# Designing a nanobody against ComK

The target was the Bacillus competence protein ComK: MHDEDSIHAISNSLMMLLPYKDPLYRTQIHTTQGILYSPKTPLELIKELIISHNFSTYEGRRKAISQKWDLQQNAPIPIDHRRFICAIPTKSPNAWECIWVFYKAIKKIKKGPNKQAILYFCNGDIETLPISYYKMKQQWRKAGNILAQMIMEDFHNGFLY

The starting nanobody, numbered sequentially along its chain, was: QVQLQESGGGLVQPGGSLRLSCIASGRTFSIIVLGWFRQVPGKERTFVSGIVTIGDSTYYVNSVKGRFTISRDRAKNTVYLQMNSLKPEDTAVYYCAAKLRDSRQNYWGQGTQVTVSS

Folding the sequences together gives this model.
């Protein structure tokens, strides 16, 4: 799929954005329907999702999330909380090696041979990532908490509509 | 799209307990929050407790923390509110509420009366 067709159109099916070393492509996009490639970096794709879903900038949204939940620079970024779409970085978003994983795509996480995270996705795919089991599970839990609190805020205010 | 049916209200003495139930039917796969609000005549409906369907995170208004427990049975599409150490100020009509993924407004049940009185 061409990246120019907007990552927004496939946001509900996203599983992971992997950095990819290739003359033409910089991201290997894992979706529930298969693998796609983009000439944009994982972070550039995240920035596009934020613009298209939230009409805001990545830096503004990251700062607000970090302040509200008292999180550091690796905060999970909610994209569409009502659909449980939240992007989880495996390390600093500025690091070349940063992988982005999407919260709702993860069914469970198991500890691998070198204490690495083994992600079992809801579509049946299994991926071992270069991040510790404990760190990945912590990041997944943080994403769930952010999503749940945003959803509860909507619920609390829902009688007004 | 969703219908909510409460049960379990009634009259109870201070210090007593009640368990409210709410059965959801219809397009239940789209529900992202189930919970309870309460209303005293002449006042606005206020939040009591909620449970988010992803991860089953639970939330409570401060005045009921430690006394009320929300839970759900996914197989029965039912949410429960266990109300312990009830006080006269807990007297209200309790409404089951659901938030659906694609709706801005909550869906509501008909309400069940809880009265805490000597």
């Amino acid at each position: 799929m061409h990246d120019e067709d907007s990552i927004h159109a496939i946001s509900n099916s996203l599983m992971m954005l992997l950095p990819y070393k290739d003359p033409l492509y910089r991201t290997q996009i894992h979706t529930t329907q298969g693998i796609l490639y983009s000439p944009k970096t994982p972070l550039e794709l995240i920035k596009e999702l934020i613009i298209s879903h939230n009409f805001s900038t990545y830096e503004g949204r990251r700062k607000a999330i970090s302040q509200k939940w008292d999180l550091q620079q690796n905060a999970p970024i909610p994209i569409d909380h009502r659909r449980f779409i939240c992007a989880i970085p495996t390390k600093s978003p500025n690091a070349w090696e940063c992988i982005w994983v999407f919260y709702k795509a993860i069914k469970k996480i198991k500890k691998g041979p070198n204490k690495q995270a083994i992600l079992y996705f809801c579509n049946g795919d299994i991926e071992t990532l270069p991040i510790s089991y404990y760190k990945m599970k912590q990041q997944w839990r943080k994403a769930g908490n952010i999503l749940a609190q945003m959803i509860m805020e909507d619920f609390h205010n829902g009688f007004l509509y | 799209q969703v219908q909510l049916q409460e049960s379990g209200g009634g009259l109870v003495q201070p210090g007593g307990s009640l368990r409210l139930s709410c059965i959801a039917s219809g397009r239940t796969f789209s529900i992202i929050v189930l919970g309870w609000f309460r209303q005293v005549p002449g006042k606005e409906r206020t939040f009591v407790s909620g449970i988010v369907t992803i991860g089953d995170s639970t939330y409570y208004v401060n005045s009921v923390k430690g006394r009320f427990t929300i839970s759900r049975d996914r197989a029965k599409n039912t949410v429960y509110l266990q109300m312990n150490s009830l006080k006269p100020e807990d007297t209200a009509v309790y409404y089951c509420a659901a938030k659906l993924r694609d709706s801005r407004q909550n869906y509501w049940g008909q309400g069940t009366q809880v009265t805490v009185s000597s």

All structures and binding effects described here, however plausible, are computed predictions and were not measured.

## Trial 1

The nanobody's Lys99, in CDR3, lay against the target's Asp154 and Phe155, close to the positively charged Arg82. Lys99→Ser was predicted to be advantageous and gave the new working design. Serine only grazed the target, but the backbone of neighboring Leu100 gained a hydrogen bond to Arg82. Relief of charge repulsion may have outweighed the lost contacts.

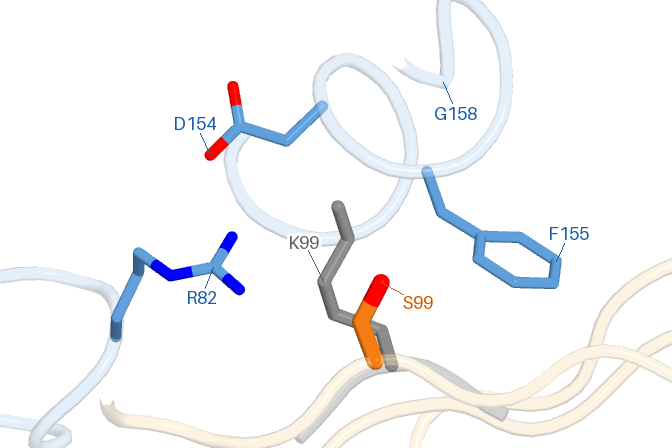
Lys99→Ser near the target's Arg82, Asp154 and Phe155, with the old side chain gray, the new one orange and target residues blue. Each close-up shows one of several predicted models, with close polar atoms joined by dashes; the discussion ignores those that don't recur across predictions.

## Trial 2

Ser57→Thr altered a CDR2 residue that brushed the target's Ala148, while Ser99→Lys restored lysine near Arg82 and Phe155. The pair was expected to hurt and was dropped. Threonine settled against Ala148 and lysine regained its old packing, so the likeliest cost was the returning positive charge.

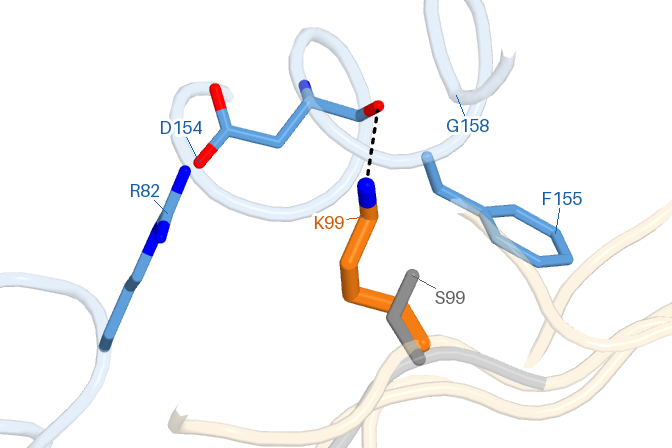
Ser99→Lys beside the target's Arg82, Asp154 and Phe155.

## Trial 3

Val33→Arg changed a CDR1 contact with the target's Ile151 and Phe155, and Asp102→Gln changed CDR3's salt-bridge partner for Arg83. A large predicted loss ruled them out. No reliable binding arrangement emerged; a charge among hydrophobic residues and the removal of an ion pair were both plausible causes.

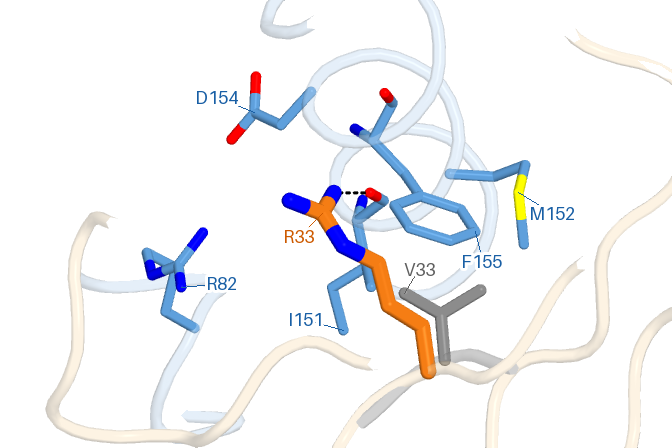
Val33→Arg near the target's Ile151, Met152 and Phe155.

## Trial 4

Gly35, in CDR1, made only glancing contact with the target's Phe155. Gly35→Ile was predicted to be very damaging and was discarded. Isoleucine reached the ring, but the nanobody shifted, and its Ile32 and Val33 lost Ile151. The added bulk apparently prevented a close fit.

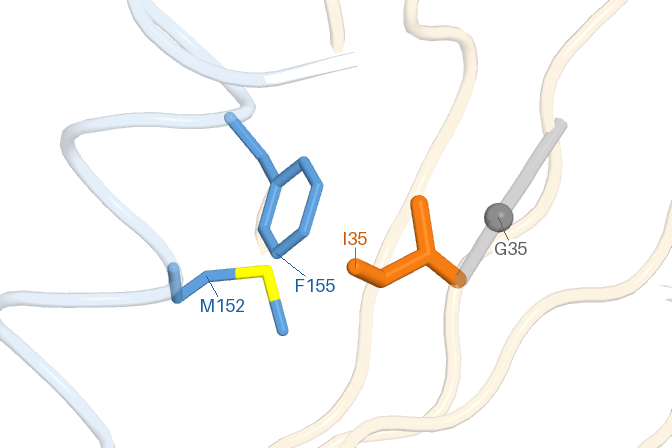
Gly35→Ile beside the target's Met152 and Phe155.

## Trial 5

Gly35→Asp put a smaller, charged side chain at the same spot by the target's Phe155. It was expected to hurt badly, so glycine stayed. The complex could not be modelled with confidence, perhaps because a carboxylate there would be both crowded and cut off from water.

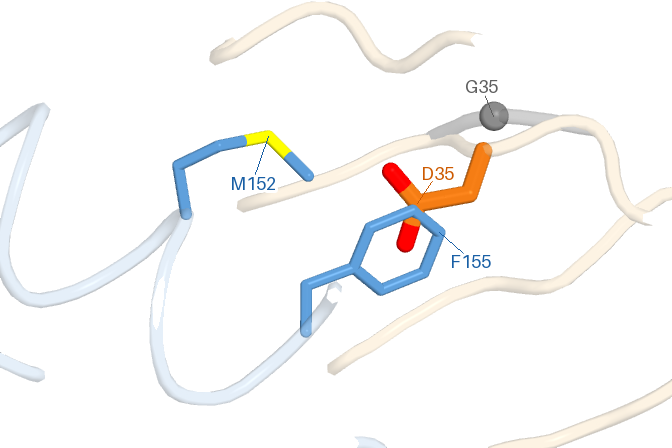
Gly35→Asp, overlaid on the earlier pose, near the target's Met152 and Phe155.

## Trial 6

This trial combined Ile32→Met, Gly35→Gln, Ile54→Ala and Arg104→Tyr. Ile32 (CDR1) had touched the target's Arg82, Phe84 and Ile151, and Ile54 (CDR2) its Phe84 and Tyr103. Gly35 skimmed Phe155, while Arg104 (CDR3) had no steady partner. The set was predicted to be very harmful and was rejected. With no dependable structure, blame could not be assigned, although position 35 had already resisted larger residues.

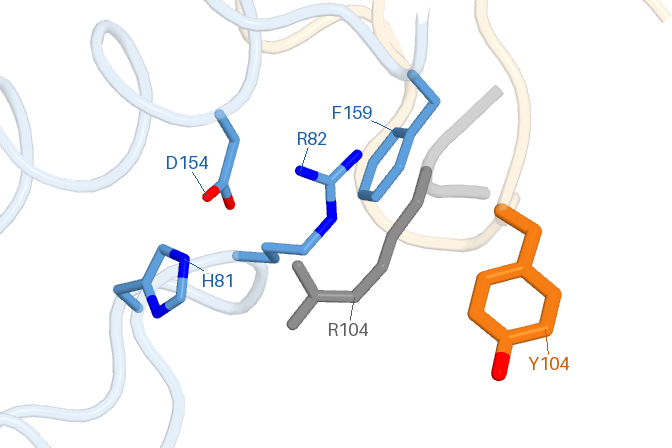
Arg104→Tyr, overlaid on the earlier pose, near the target's Arg82, Asp154 and Phe159.

## Trial 7

Ile32→Met was next tried alone, at the contact with the target's Arg82, Phe84 and Ile151. The result was a predicted loss, and isoleucine remained. Methionine kept the same partners, so contacts did not explain the difference; a stiffer, branched side chain may simply have fitted better.

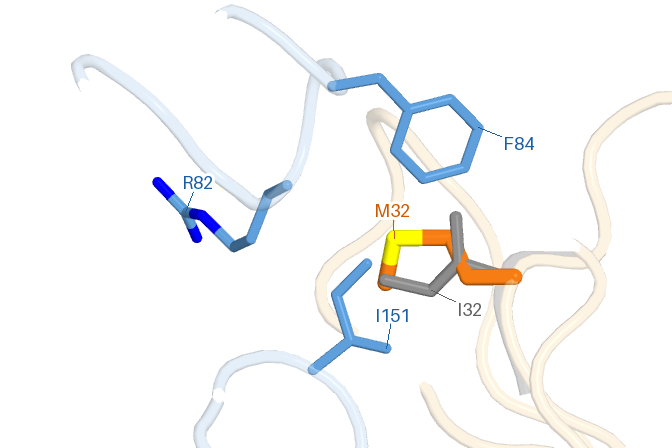
Ile32→Met among the target's Arg82, Phe84 and Ile151.

## Trial 8

Val33→Ala shortened a residue resting on the target's Ile151 and Phe155, and Gln105→Arg changed a CDR3 residue then lacking a stable contact. Together they were expected to help, and both entered the working design. Ala33 kept Phe155, and Arg105 reached the target's Leu160. The nanobody's Ile54 also gained Leu147, while its Asn106 hydrogen-bonded to the Phe155 backbone. Closer seating or longer reach could have been responsible.

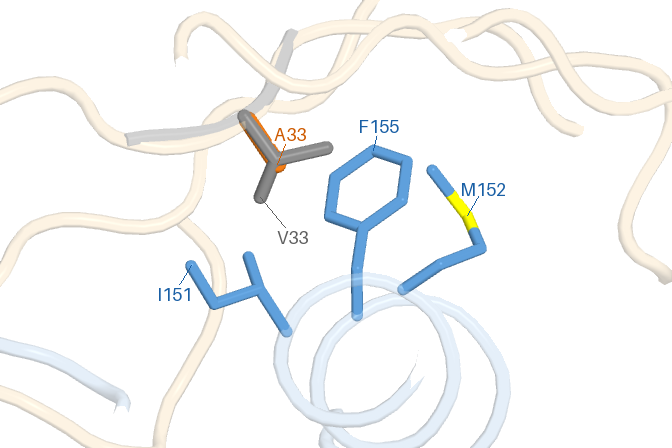
Val33→Ala beside the target's Ile151, Met152 and Phe155.

## Trial 9

The replacements were Gly50→His and Tyr59→Phe in CDR2, with Ala98→Leu and Arg105→Tyr in CDR3. Gly50 had grazed the target's Met152 and Phe155, Tyr59 lay on Gln149 and Met152, Ala98 brushed Phe155, and Arg105 met Leu160. Predicted to be severely damaging, the combination was abandoned. Its placement was uncertain, possibly because enlarging positions 50 and 98 crowded Phe155.

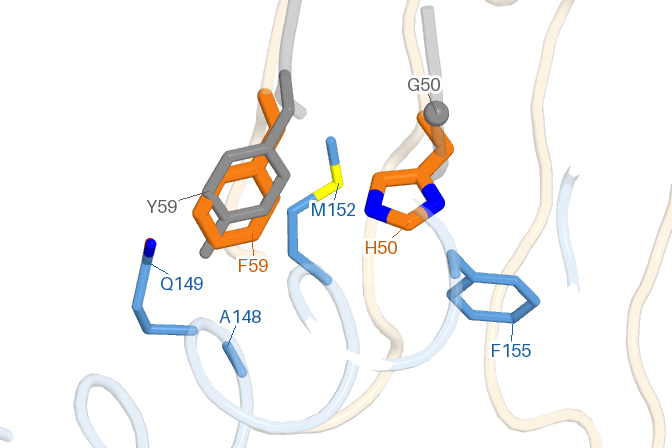
Tyr59→Phe and Gly50→His near the target's Gln149, Met152 and Phe155.

## Trial 10

Val52, in CDR2, sat against the target's Ala148, Ile151 and Met152, while CDR3's Arg101 bonded to Arg82 through its backbone and lay beside the like-charged Arg83. Val52→Phe with Arg101→Glu brought a large predicted loss and was not kept. Glu101 formed a salt bridge with Arg83, and Phe52 reached the target's Phe84, Tyr103 and Leu147. However, the nanobody's framework Phe47 lost Phe155 and His156, suggesting that the new contacts came at the expense of the central fit.

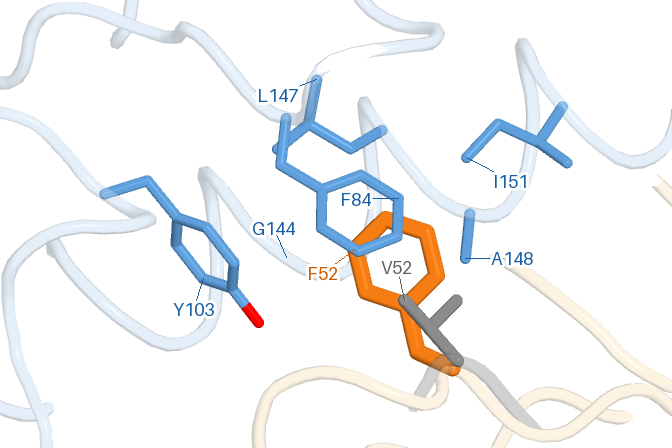
Val52→Phe, with the old binder overlaid on the new pose, near the target's Phe84, Tyr103, Leu147 and Ile151.

## Trial 11

Gly35→Arg, Gly50→Leu and Ala98→Arg enlarged residues bordering the target's Phe155, and Arg104→Met changed one that skimmed Gly158 and Phe159. The group was expected to hurt greatly and was set aside. No trustworthy complex resulted, again consistent with crowding around Phe155.

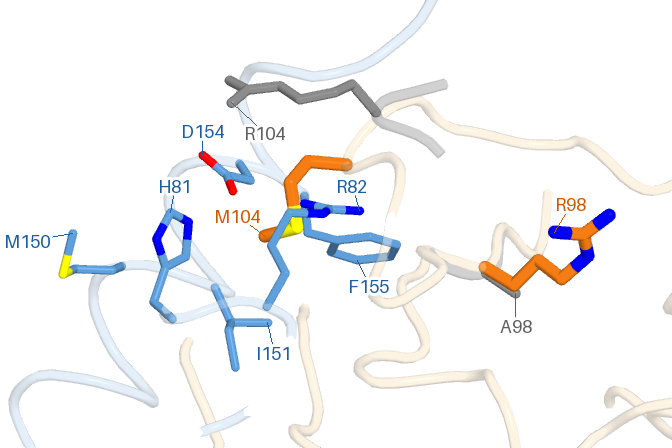
Arg104→Met and Ala98→Arg, overlaid on the earlier pose, near the target's Arg82, Asp154 and Phe155.

## Trial 12

Leu34→Gly, Ser57→Thr, Tyr59→Arg and Ser103→Arg were made together. Leu34 (CDR1) and Ser57 had lightly touched the target's Phe155 and Ala148, respectively. Tyr59 covered Gln149 and Met152, and the backbone of Ser103 (CDR3) bonded to Arg82. The set was predicted to be helpful and was carried into the working design.

Arg59 retained Met152 while adding a salt bridge to the target's Glu153 and a hydrogen bond to His156. Thr57 pressed against Ala148, whereas Gly34 and Arg103 kept their predecessors' contacts. Arginine's combination of a hydrocarbon stem and charged tip at position 59 offered an attractive explanation, though no replacement was isolated.

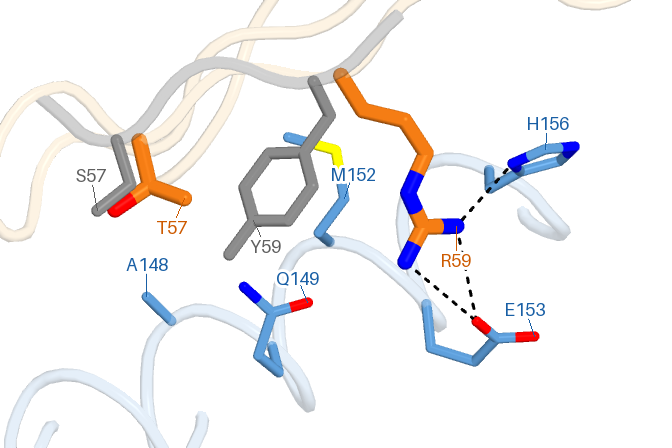
Tyr59→Arg and Ser57→Thr beside the target's Ala148, Met152, Glu153 and His156.

## Trial 13

Gly35→Ile, beside the target's Phe155, was paired with Arg59→Thr, at the contact with Met152, Glu153 and His156. This was predicted to be highly harmful, leaving the working design unchanged. The binding mode was unresolved, and because Ile35 had been damaging alone, the trial said little about Arg59.

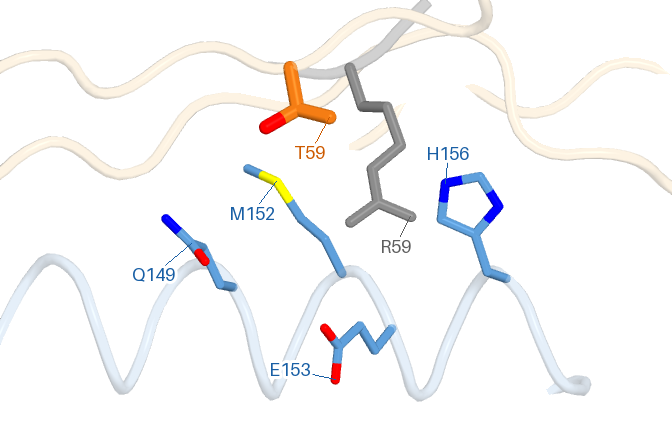
Arg59→Thr near the target's Met152, Glu153 and His156.

## Trial 14

In CDR2, Thr57 rested on the target's Ala148 and Thr58 just reached Met152. Thr57→Tyr with Thr58→Gln was predicted to be tolerated, with no clear gain, so the threonines stayed. Tyr57 spread onto Gln149 and Met152, but the nanobody's framework Phe37 lost Phe159 amid other small rearrangements. These changes may have cancelled out.

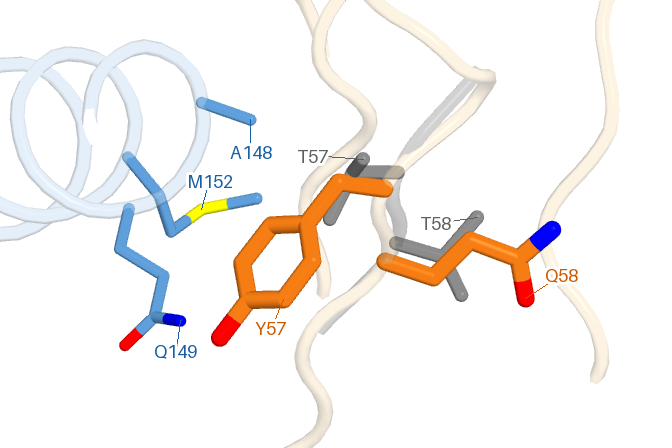
Thr57→Tyr and Thr58→Gln beside the target's Ala148, Gln149 and Met152.

## Trial 15

Gly50→Asn and Ala97→Ser added polar groups where glycine had grazed the target's Met152 and Phe155 and the CDR3 alanine had lain against Phe155. A large predicted loss followed, and neither was retained. The nanobody could not be placed reliably; extra bulk or buried polarity may have spoiled this hydrophobic contact.

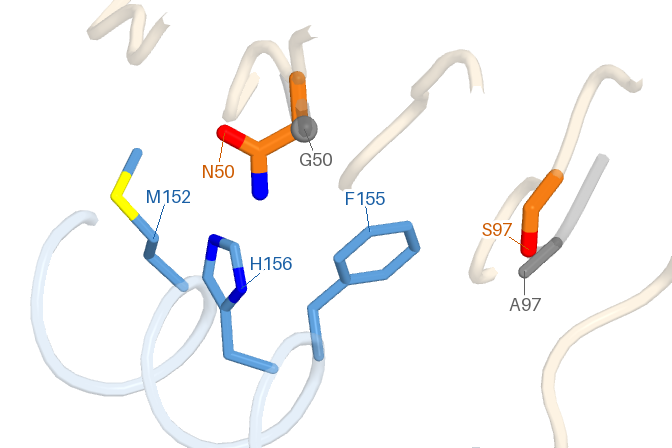
Gly50→Asn and Ala97→Ser near the target's Met152, Phe155 and His156.

## Trial 16

Asp102→Asn neutralized the nanobody residue that formed a salt bridge with the target's Arg83. It was predicted to be harmless but no improvement, and was not adopted. Asparagine hydrogen-bonded to Arg83, suggesting that a polar partner sufficed. Charge removal alone therefore seemed an unlikely explanation for trial 3.

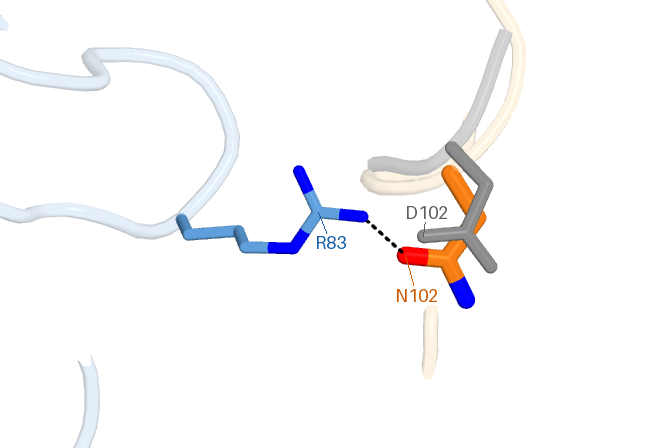
Asp102→Asn beside the target's Arg83.

## Trial 17

Gly34→Val enlarged a residue that brushed the target's Phe155, and Ile54→Val trimmed one touching its Phe84, Tyr103, Gly144, Leu147 and Ala148. The pair was expected to hurt and was dropped. Val54 lost Leu147, and the nanobody's Asn106 lost its hydrogen bond to Phe155. Looser packing was plausible, though either replacement could have contributed.

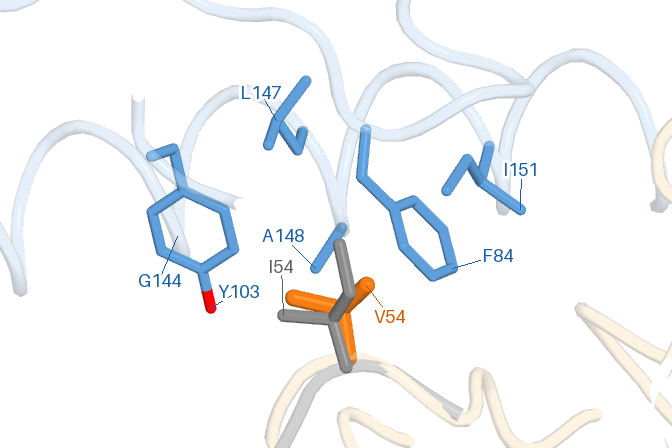
Ile54→Val among the target's Phe84, Tyr103, Leu147 and Ala148.

## The final design

The best design came from trial 12 and showed a large predicted gain over the start, with a confidently modelled interface. It carried Val33→Ala, Leu34→Gly, Ser57→Thr, Tyr59→Arg, Lys99→Ser, Ser103→Arg and Gln105→Arg.

Its sequence was: QVQLQESGGGLVQPGGSLRLSCIASGRTFSIIAGGWFRQVPGKERTFVSGIVTIGDTTRYVNSVKGRFTISRDRAKNTVYLQMNSLKPEDTAVYYCAASLRDRRRNYWGQGTQVTVSS

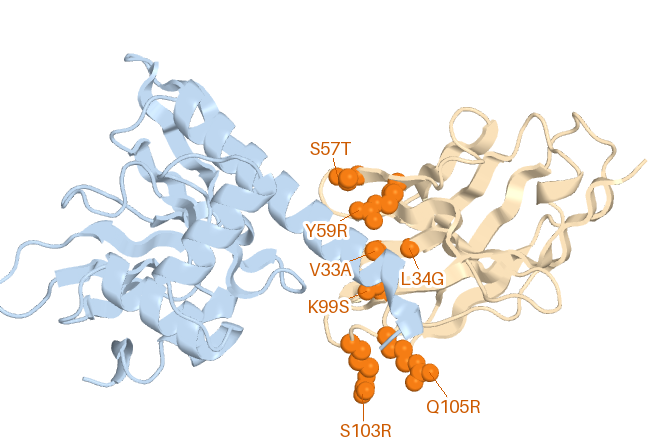
The whole final complex, with ComK pale blue, the nanobody pale orange and side chains differing from the start as orange spheres.

## What ComK wants from a binder

The predictions favored a close hydrophobic fit around the target's helical Phe155. The nanobody supplied small Ala33 and Ala97, aromatic Phe37 and Phe47, and a hydrogen bond from Asn106, with Trp108 on nearby Phe159. Branched Ile32, Val52 and Ile54 covered the adjoining patch, which included the target's Phe84, Leu147, Ala148 and Ile151.

Around this core, the models favored polar partners. The nanobody's Arg59 paired with Glu153, Arg104 paired with Asp154, and Arg105 hydrogen-bonded to the Tyr161 backbone. Ser99 and the CDR3 backbone held the target's Arg82, while either Asp or Asn at position 102 served Arg83.

The predictions argued against lysine at nanobody position 99, methionine at 32 and enlarging Gly35. Bulkier or more polar residues at 33, 50, 52, 97 and 98 also looked risky, although these were only tried in combinations. Above all, the modelled complexes favored leaving room for the target's Phe155.